# An antibody Fv against a DUF488 protein from Anaerovibrio

The starting design is an antibody Fv that sits across a loop and the adjoining helix of its target, a DUF488 domain-containing protein from Anaerovibrio. All structures and binding effects here are model predictions, not experimental findings.

Target sequence: MIYVSRYANPELRKGLYTPVRISIGTPKWPLGYILAGEIKELMPFGLKDIGDIEEFKQRYFNRLDRYGVDLIQNRLDCFTQYGRDVVLLCYEDIRKGPADWCHRTMFAEWWKLRTGELIGELKDESKFKKAQPKESNWVELPLF

Starting design: VH: QVQLVQSGAELKKPGSSVKVSCKASGYDVTSHGMNWVKQAPGQGLEWIGRIVPILGYLHYNQDFKDKATLTVDKSTNTAYMELSSLRSEDTAVYYCARLHLGSIADWGQGTLVTVSS VL: DIQMTQSPSTLSASVGDRVTITCKASENVVDELSWYQQKPGKAPKLLIYGAIDLATGVPSRFSGSGSGTDFTLTISSLQPDDFATYYCGQTVSDPTTFGQGTKVEVK

A model of the two together, with the target as the first chain:
Amino acid sequence: MIYVSRYANPELRKGLYTPVRISIGTPKWPLGYILAGEIKELMPFGLKDIGDIEEFKQRYFNRLDRYGVDLIQNRLDCFTQYGRDVVLLCYEDIRKGPADWCHRTMFAEWWKLRTGELIGELKDESKFKKAQPKESNWVELPLF
Amino acid sequence: QVQLVQSGAELKKPGSSVKVSCKASGYDVTSHGMNWVKQAPGQGLEWIGRIVPILGYLHYNQDFKDKATLTVDKSTNTAYMELSSLRSEDTAVYYCARLHLGSIADWGQGTLVTVSS
Amino acid sequence: DIQMTQSPSTLSASVGDRVTITCKASENVVDELSWYQQKPGKAPKLLIYGAIDLATGVPSRFSGSGSGTDFTLTISSLQPDDFATYYCGQTVSDPTTFGQGTKVEVK
């Protein structure tokens, strides 16, 4: 089975999975488990600054289509051969709301559309707090 | 129809500063990244930085980190670039350009900044 | 930083010619390669994004190809409006970088 999840999901520390990175960066904190590797074709290189979810998805799907199902299946097979369920990982806690979207769910959607196979979100029983929308004319950006 | 209209040409003395405006129309200036690009006379294109208000992202080319300051005013739908401690090598045309579909897509008309004694 | 190298620096051509400009990246830029056209005194204009995708309103005689590090812009039949300077640019990694340009001029 193949799942997607965020890095901080405590289920991953049970040692039952093959955890695989699909974010551009690596986590800055101790995970409590060792990453088995990465799949660069699933990383959103050059797309991280697209704030519009539909624009991001359009570019991400186009990239996945250019790679194709056969290549991506080959990359996934490198990890499924070890007999444990594979979990593809990025950062966002999508339970917080629609502003906390992540390319991992777009990959799962693309995979279903192209192969018919389901890739689900790994069960995450940790606590979370829903994000609150900002209601201000001030744009509070870090100034550098 | 997306349009970026920049402020007019500037003639400046060395050591002064300049603030170039880039007024956006046809979209919310905070929804997309705004890039700034330098083109010195007869030269190619040099990226200064990008501000992405909706993501809270601001990144400078290392060569401009102490030279340029990028800001956005949502109430006027305007992006700004301030250049400090102007020198003769800062003489160039400066462009604002919107990030769209991951590419530097919609460009302003450019602002000539001339620095001379 | 990713270096973008264009070839040739200058190209002389006649109306009707097939024109090919190459761009090499020092590192893998995947498909985040764009092509721009610039005429004297004007802002750059986006022609191609995502290495192969034609920007809105750009004539179909323009096409892009390549992925990874080697990219090509092709003008299938050069028109009088196409004499300009062309740049490639990558947006995969900051700083965004551009090629040095290719001037296409009348033979």

Numbering runs sequentially along each chain, with no antibody scheme applied.

On the target loop, Asp49 forms a salt bridge with heavy-chain Arg50 and is surrounded by heavy-chain Val52, Leu55, Tyr57 and Leu99. Nearby, light-chain Val30 and Val92 rest against target Phe45. On the helix, target Arg59 and Arg63 pair with light-chain Asp31 and Glu32, while the backbone of heavy-chain Leu101 hydrogen-bonds to target Glu55 and Arg59. The heavy chain also meets the target's C-terminal tail.

Each candidate is built from, and compared with, the best design so far, which I call the template.

## Facing the target helix

The first candidate, with proline in place of heavy-chain Gly102 and arginine in place of light-chain Asp31, is predicted to be very unfavorable for binding. In the template, Gly102 grazes target Ile50 and Arg59, and Asp31 makes salt bridges with target Arg59 and Arg63. The variant has no reliable placement on the target. Arginine would plausibly repel those partners, and proline could distort CDR-H3, but the two effects cannot be separated. Neither replacement is kept.

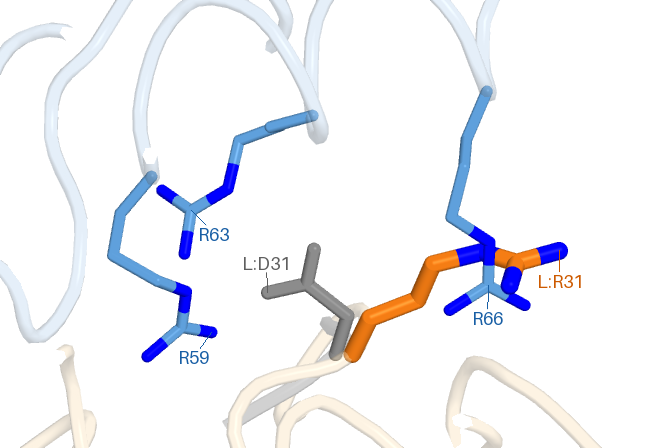
Arginine in place of light-chain Asp31, laid onto the template's pose, with the old side chain gray, the new one orange, and target Arg59, Arg63 and Arg66 blue. The close-ups each come from a single predicted structure, whose polar contacts are dashed; the description keeps to bonds found in a majority of the models.

The variant with threonine in place of light-chain Asp53 will presumably bind much more weakly than the template. Asp53 only brushes target Asn62, yet without it the model finds no convincing complex. Negative charge may matter near this arginine-rich helix, but the direct contacts do not explain so large a loss.

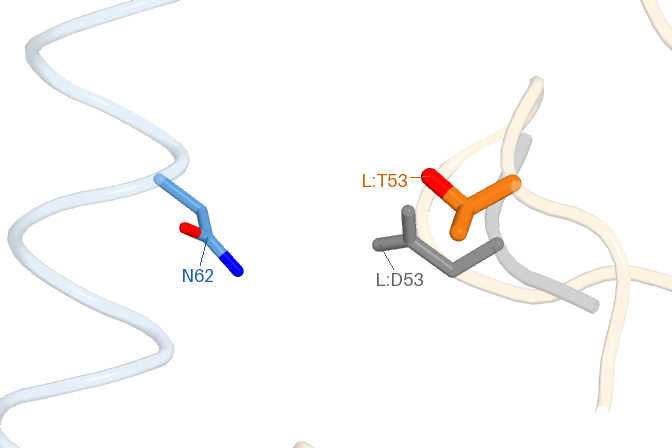
Threonine in place of light-chain Asp53, beside target Asn62.

With phenylalanine in place of light-chain Tyr49, predicted binding stays about where it was. Either ring lies against target Arg59, which suggests that the hydroxyl of this framework residue adds little. Elsewhere, heavy-chain Pro53 and Leu101 pick up contacts with target Val139 and Gln58, respectively, to no evident benefit. The starting design remains the template.

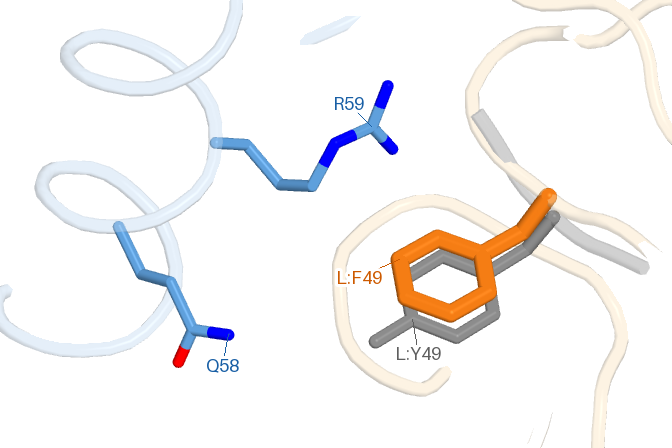
Phenylalanine in place of light-chain Tyr49, with target Gln58 and Arg59.

## Around the target loop, Phe45 to Gly51

Arginine in place of heavy-chain Tyr57 is predicted to be favorable for binding. The CDR-H2 tyrosine simply leans on target Asp49, whereas arginine forms a salt bridge with it and a hydrogen bond to the backbone of target Lys48. Heavy-chain His59 also gains a hydrogen bond to Asp49. A positive, hydrogen-donating group probably suits this carboxylate better than an aromatic ring does. This candidate becomes the template.

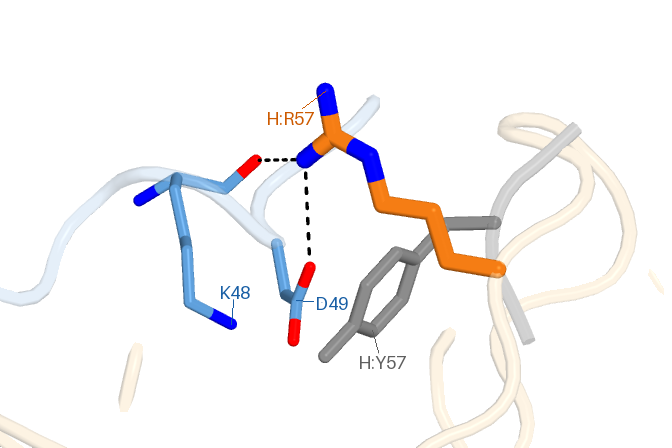
Arginine in place of heavy-chain Tyr57, with target Lys48 and Asp49.

A variant with arginine in place of heavy-chain Val52 and leucine in place of light-chain Val92 is expected to bind far more weakly than the template. The valines sit against target Asp49 and Phe45, respectively, and the variant cannot be docked with confidence. Asp49 already has two arginine partners, so a third might crowd the site, or leucine might fit poorly against Phe45. Either could be responsible, and both are dropped.

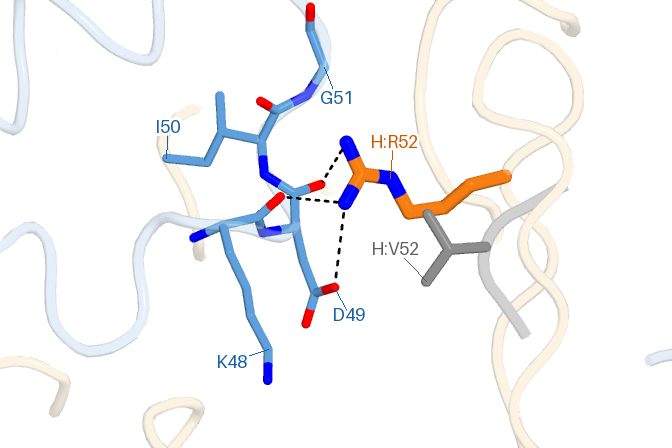
Arginine in place of heavy-chain Val52, with target Lys48, Asp49, Ile50 and Gly51.

When it comes to asparagine in place of both heavy-chain His59 and light-chain Thr96, modelled binding gets better. His59 hydrogen-bonds to target Lys48 and Asp49, while the smaller Asn59 hardly reaches them. Light-chain position 96, in CDR-L3, has no persistent target contact before or after, although light-chain Val92 now also meets target Gly46. The contacts do not readily explain the gain, and neither replacement can be credited alone. Both join Arg57 in the template.

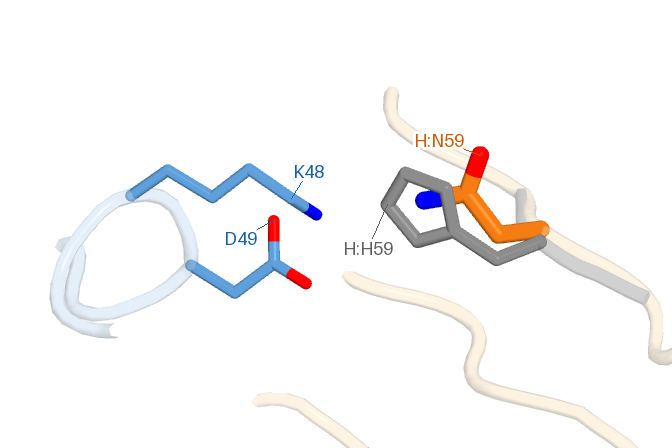
Asparagine in place of heavy-chain His59, with target Lys48 and Asp49.

Tyrosine in place of light-chain Val92 is computed to be unfavorable for binding. The CDR-L3 valine covers target Phe45 and Gly46. Tyrosine keeps only Phe45, and light-chain Val30 loses its own contact with that ring. The larger side chain seems to disturb a patch that two small ones share well, so valine stays.

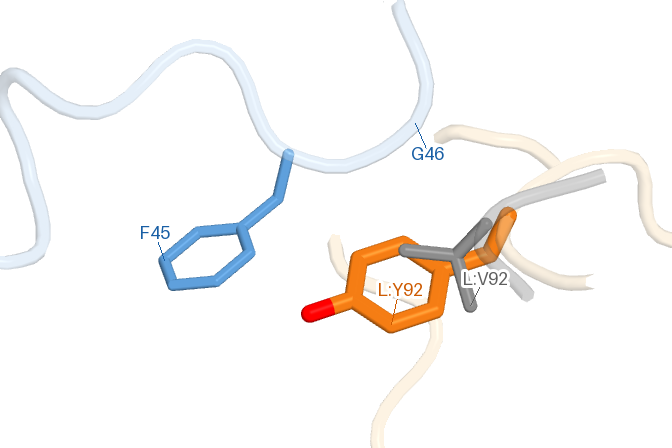
Tyrosine in place of light-chain Val92, with target Phe45 and Gly46.

## CDR-H2, between the target's loop and tail

The variant with phenylalanine in place of heavy-chain Leu58 will presumably bind on par with the template. Leu58 touches target Phe144 in the starting design but has no lasting target contact in the current template, and phenylalanine finds none either. Heavy-chain Asn59 gains a hydrogen bond to target Asp49, and light-chain Asp31 settles against target Arg63, without a net advantage. Leucine is retained.

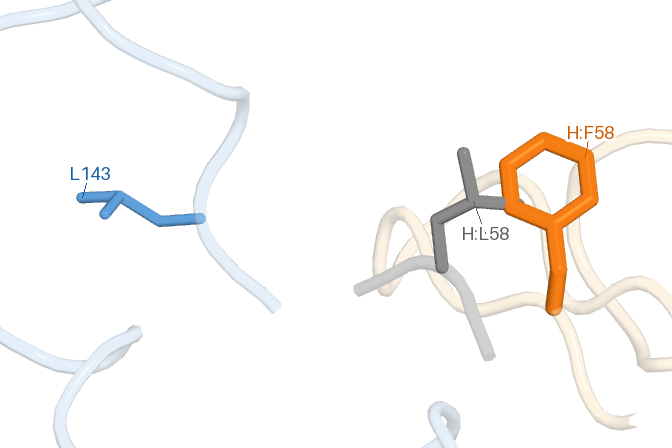
Phenylalanine in place of heavy-chain Leu58, with target Leu143.

With valine in place of heavy-chain Ile51 and phenylalanine in place of heavy-chain Leu55, predicted binding is essentially unchanged. Val51 reaches target Leu141, where isoleucine had no regular partner. Phe55 keeps the leucine's contacts with target Asp49 and Gly51 and adds Ile50. Touching more of the target does not necessarily improve a design, and the pair is not carried forward.

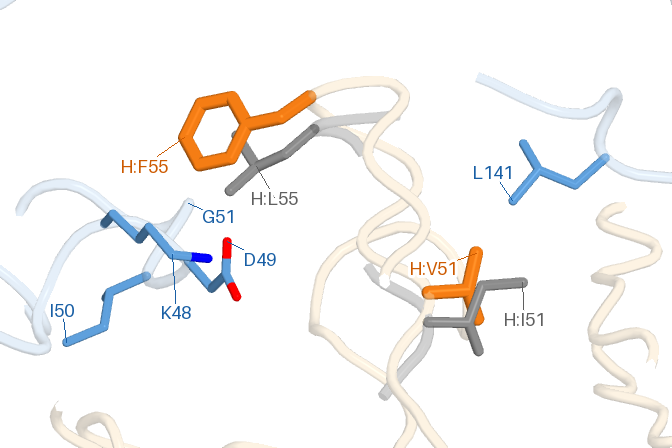
Phenylalanine in place of heavy-chain Leu55 and valine in place of heavy-chain Ile51, with target Lys48 through Gly51 and Leu141.

Alanine in place of heavy-chain Val52, together with tyrosine in place of heavy-chain Pro53, is predicted to be unfavorable for binding. Pro53 has no stable target contact in this template, while tyrosine lies along target Trp138, Val139 and Glu140 and hydrogen-bonds to their backbone. New contacts also appear with target Glu55, Gln58 and Asn62. Alanine, however, gives up the valine's hold on target Asp49. That loss may outweigh the gains, though removing proline could also alter CDR-H2. The template stands.

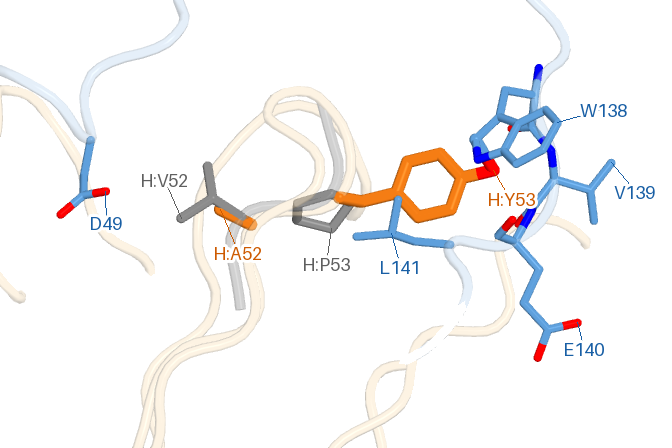
Tyrosine in place of heavy-chain Pro53 and alanine in place of heavy-chain Val52, with target Asp49 and Trp138 through Leu141.

## The CDR3 loops

The variant with phenylalanine in place of light-chain Val92 is expected to bind more weakly than the template. As with tyrosine, the ring keeps target Phe45 but loses Gly46, and light-chain Val30 comes away from Phe45. A new hydrogen bond from the backbone of light-chain Gly50 to target Arg66 does not compensate. Since both aromatics behave alike, bulk is a likelier cause than the tyrosine hydroxyl.

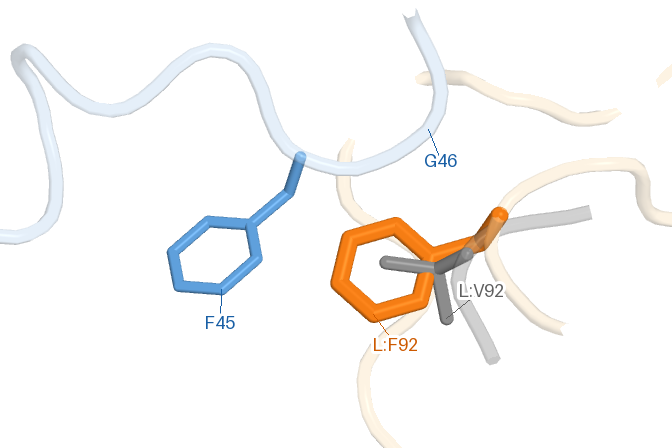
Phenylalanine in place of light-chain Val92, with target Phe45 and Gly46.

As for valine in place of heavy-chain Gly102, modelled binding gets much worse. Glycine lies just within reach of target Ile50 and Arg59, and with valine no credible bound arrangement emerges. This time position 102 changes alone, so the loss can be assigned to it. CDR-H3 may have no room for a branched side chain here, or may need a backbone conformation that glycine adopts easily. Glycine stays.

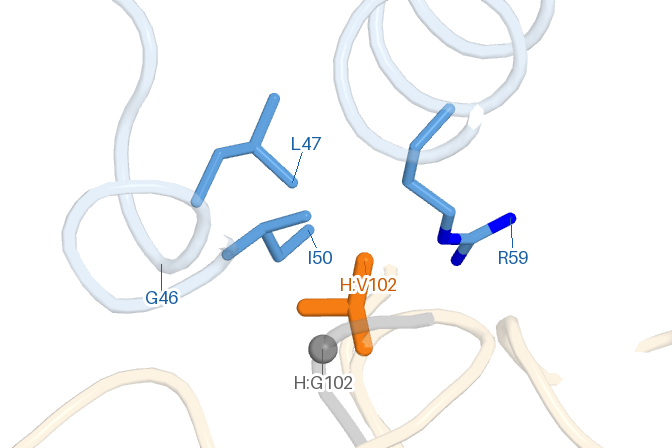
Valine in place of heavy-chain Gly102, with target Gly46, Leu47, Ile50 and Arg59.

## In and beside the CDR2 loops

Phenylalanine in place of heavy-chain Gly56 is predicted to be neutral for binding. Glycine skims target Val139, and the ring makes only glancing contact with target Lys134, Asn137, Glu140 and Leu141. There appears to be space beside the tail, but no pocket to reward filling it. The replacement is not adopted.

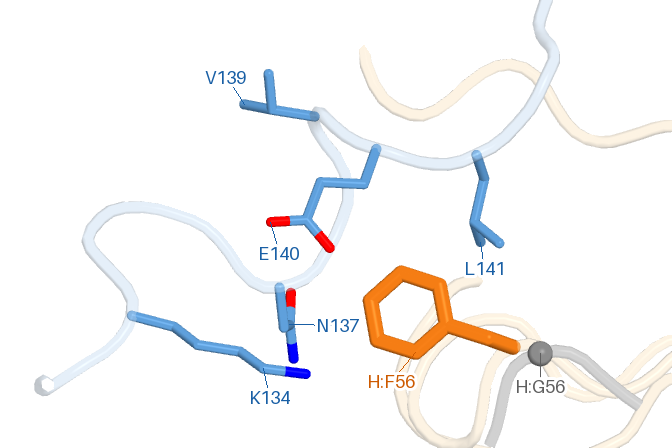
Phenylalanine in place of heavy-chain Gly56, with target Lys134, Asn137, Val139, Glu140 and Leu141.

The variant with phenylalanine in place of light-chain Tyr49, now built on the current template, will presumably bind about as well as that template. Both rings again rest on target Arg59, supporting the view that the hydroxyl is dispensable. The template keeps tyrosine.

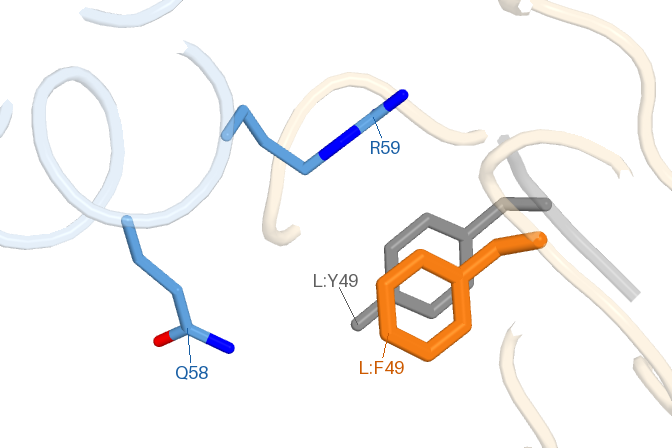
Phenylalanine in place of light-chain Tyr49, beside target Gln58 and Arg59.

With tyrosine in place of heavy-chain Arg50 and threonine in place of heavy-chain Gly102, predicted binding falls sharply. Arg50 forms a salt bridge with target Asp49, though it also lies near the like charge of target Lys48. Tyrosine cannot make that bridge, and threonine puts a branched side chain where glycine grazed target Ile50 and Arg59. There is no trustworthy complex to inspect. Given the valine result, threonine alone might account for the loss, so the cost of removing Arg50 remains unknown. Neither is kept.

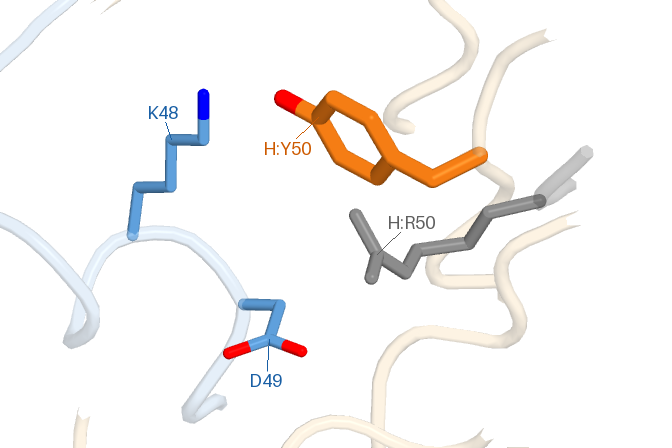
Tyrosine in place of heavy-chain Arg50, with target Lys48 and Asp49.

Tryptophan in place of light-chain Gly50 is computed to be unfavorable for binding. Glycine makes only faint contact with target Arg59 and Arg66. Tryptophan presses against target Arg59 and Asn62, its backbone hydrogen-bonds to Arg66, and light-chain Asp31 gains a salt bridge to that same arginine. But heavy-chain Leu101 loses both its packing and its backbone hydrogen bond with target Arg59, and light-chain Val30 leaves target Arg63. The indole apparently makes its contacts at the expense of more useful ones, and it is not retained.

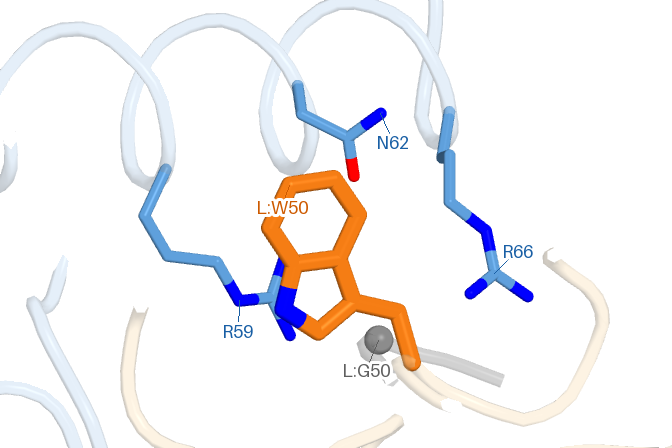
Tryptophan in place of light-chain Gly50, with target Arg59, Asn62 and Arg66.

## The whole interface

The best design has arginine in place of heavy-chain Tyr57, asparagine in place of heavy-chain His59 and asparagine in place of light-chain Thr96. It is predicted to bind far better than the starting design, and its interface is modelled with confidence.

Final design: VH: QVQLVQSGAELKKPGSSVKVSCKASGYDVTSHGMNWVKQAPGQGLEWIGRIVPILGRLNYNQDFKDKATLTVDKSTNTAYMELSSLRSEDTAVYYCARLHLGSIADWGQGTLVTVSS VL: DIQMTQSPSTLSASVGDRVTITCKASENVVDELSWYQQKPGKAPKLLIYGAIDLATGVPSRFSGSGSGTDFTLTISSLQPDDFATYYCGQTVSDPNTFGQGTKVEVK

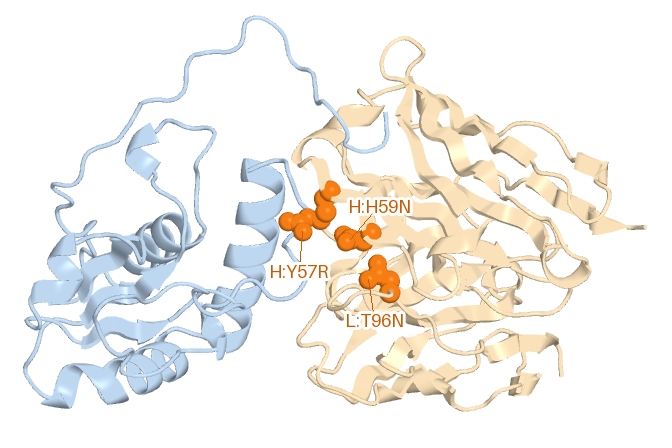
The final complex, with the target pale blue, the binder pale orange and the side chains that differ from the start as orange spheres.

At the target loop, the predictions favor positive charge on Asp49, supplied by heavy-chain Arg50 and Arg57, with aliphatic packing from heavy-chain Val52, Leu55 and Leu99. Light-chain Asp94 pairs with the neighboring target Lys48. Target Phe45 and Gly46 are best served by a compact valine at light-chain 92, with light-chain Val30 sharing Phe45. The asparagines at heavy-chain 59 and light-chain 96 are supported only as a pair.

Along the helix, the favored design offers the opposite charge, with light-chain Asp31 and Glu32 meeting target Arg59 and Arg63. It also keeps the backbone hydrogen bonds of heavy-chain Leu101 and a ring at light-chain 49, where tyrosine and phenylalanine do about equally well.

The predictions also favor preserving heavy-chain Gly102 and light-chain Asp53, however slight their contacts look. They argue against aromatics at light-chain 92, tryptophan at light-chain 50, and reaching for the target's tail at the cost of contacts with its loop.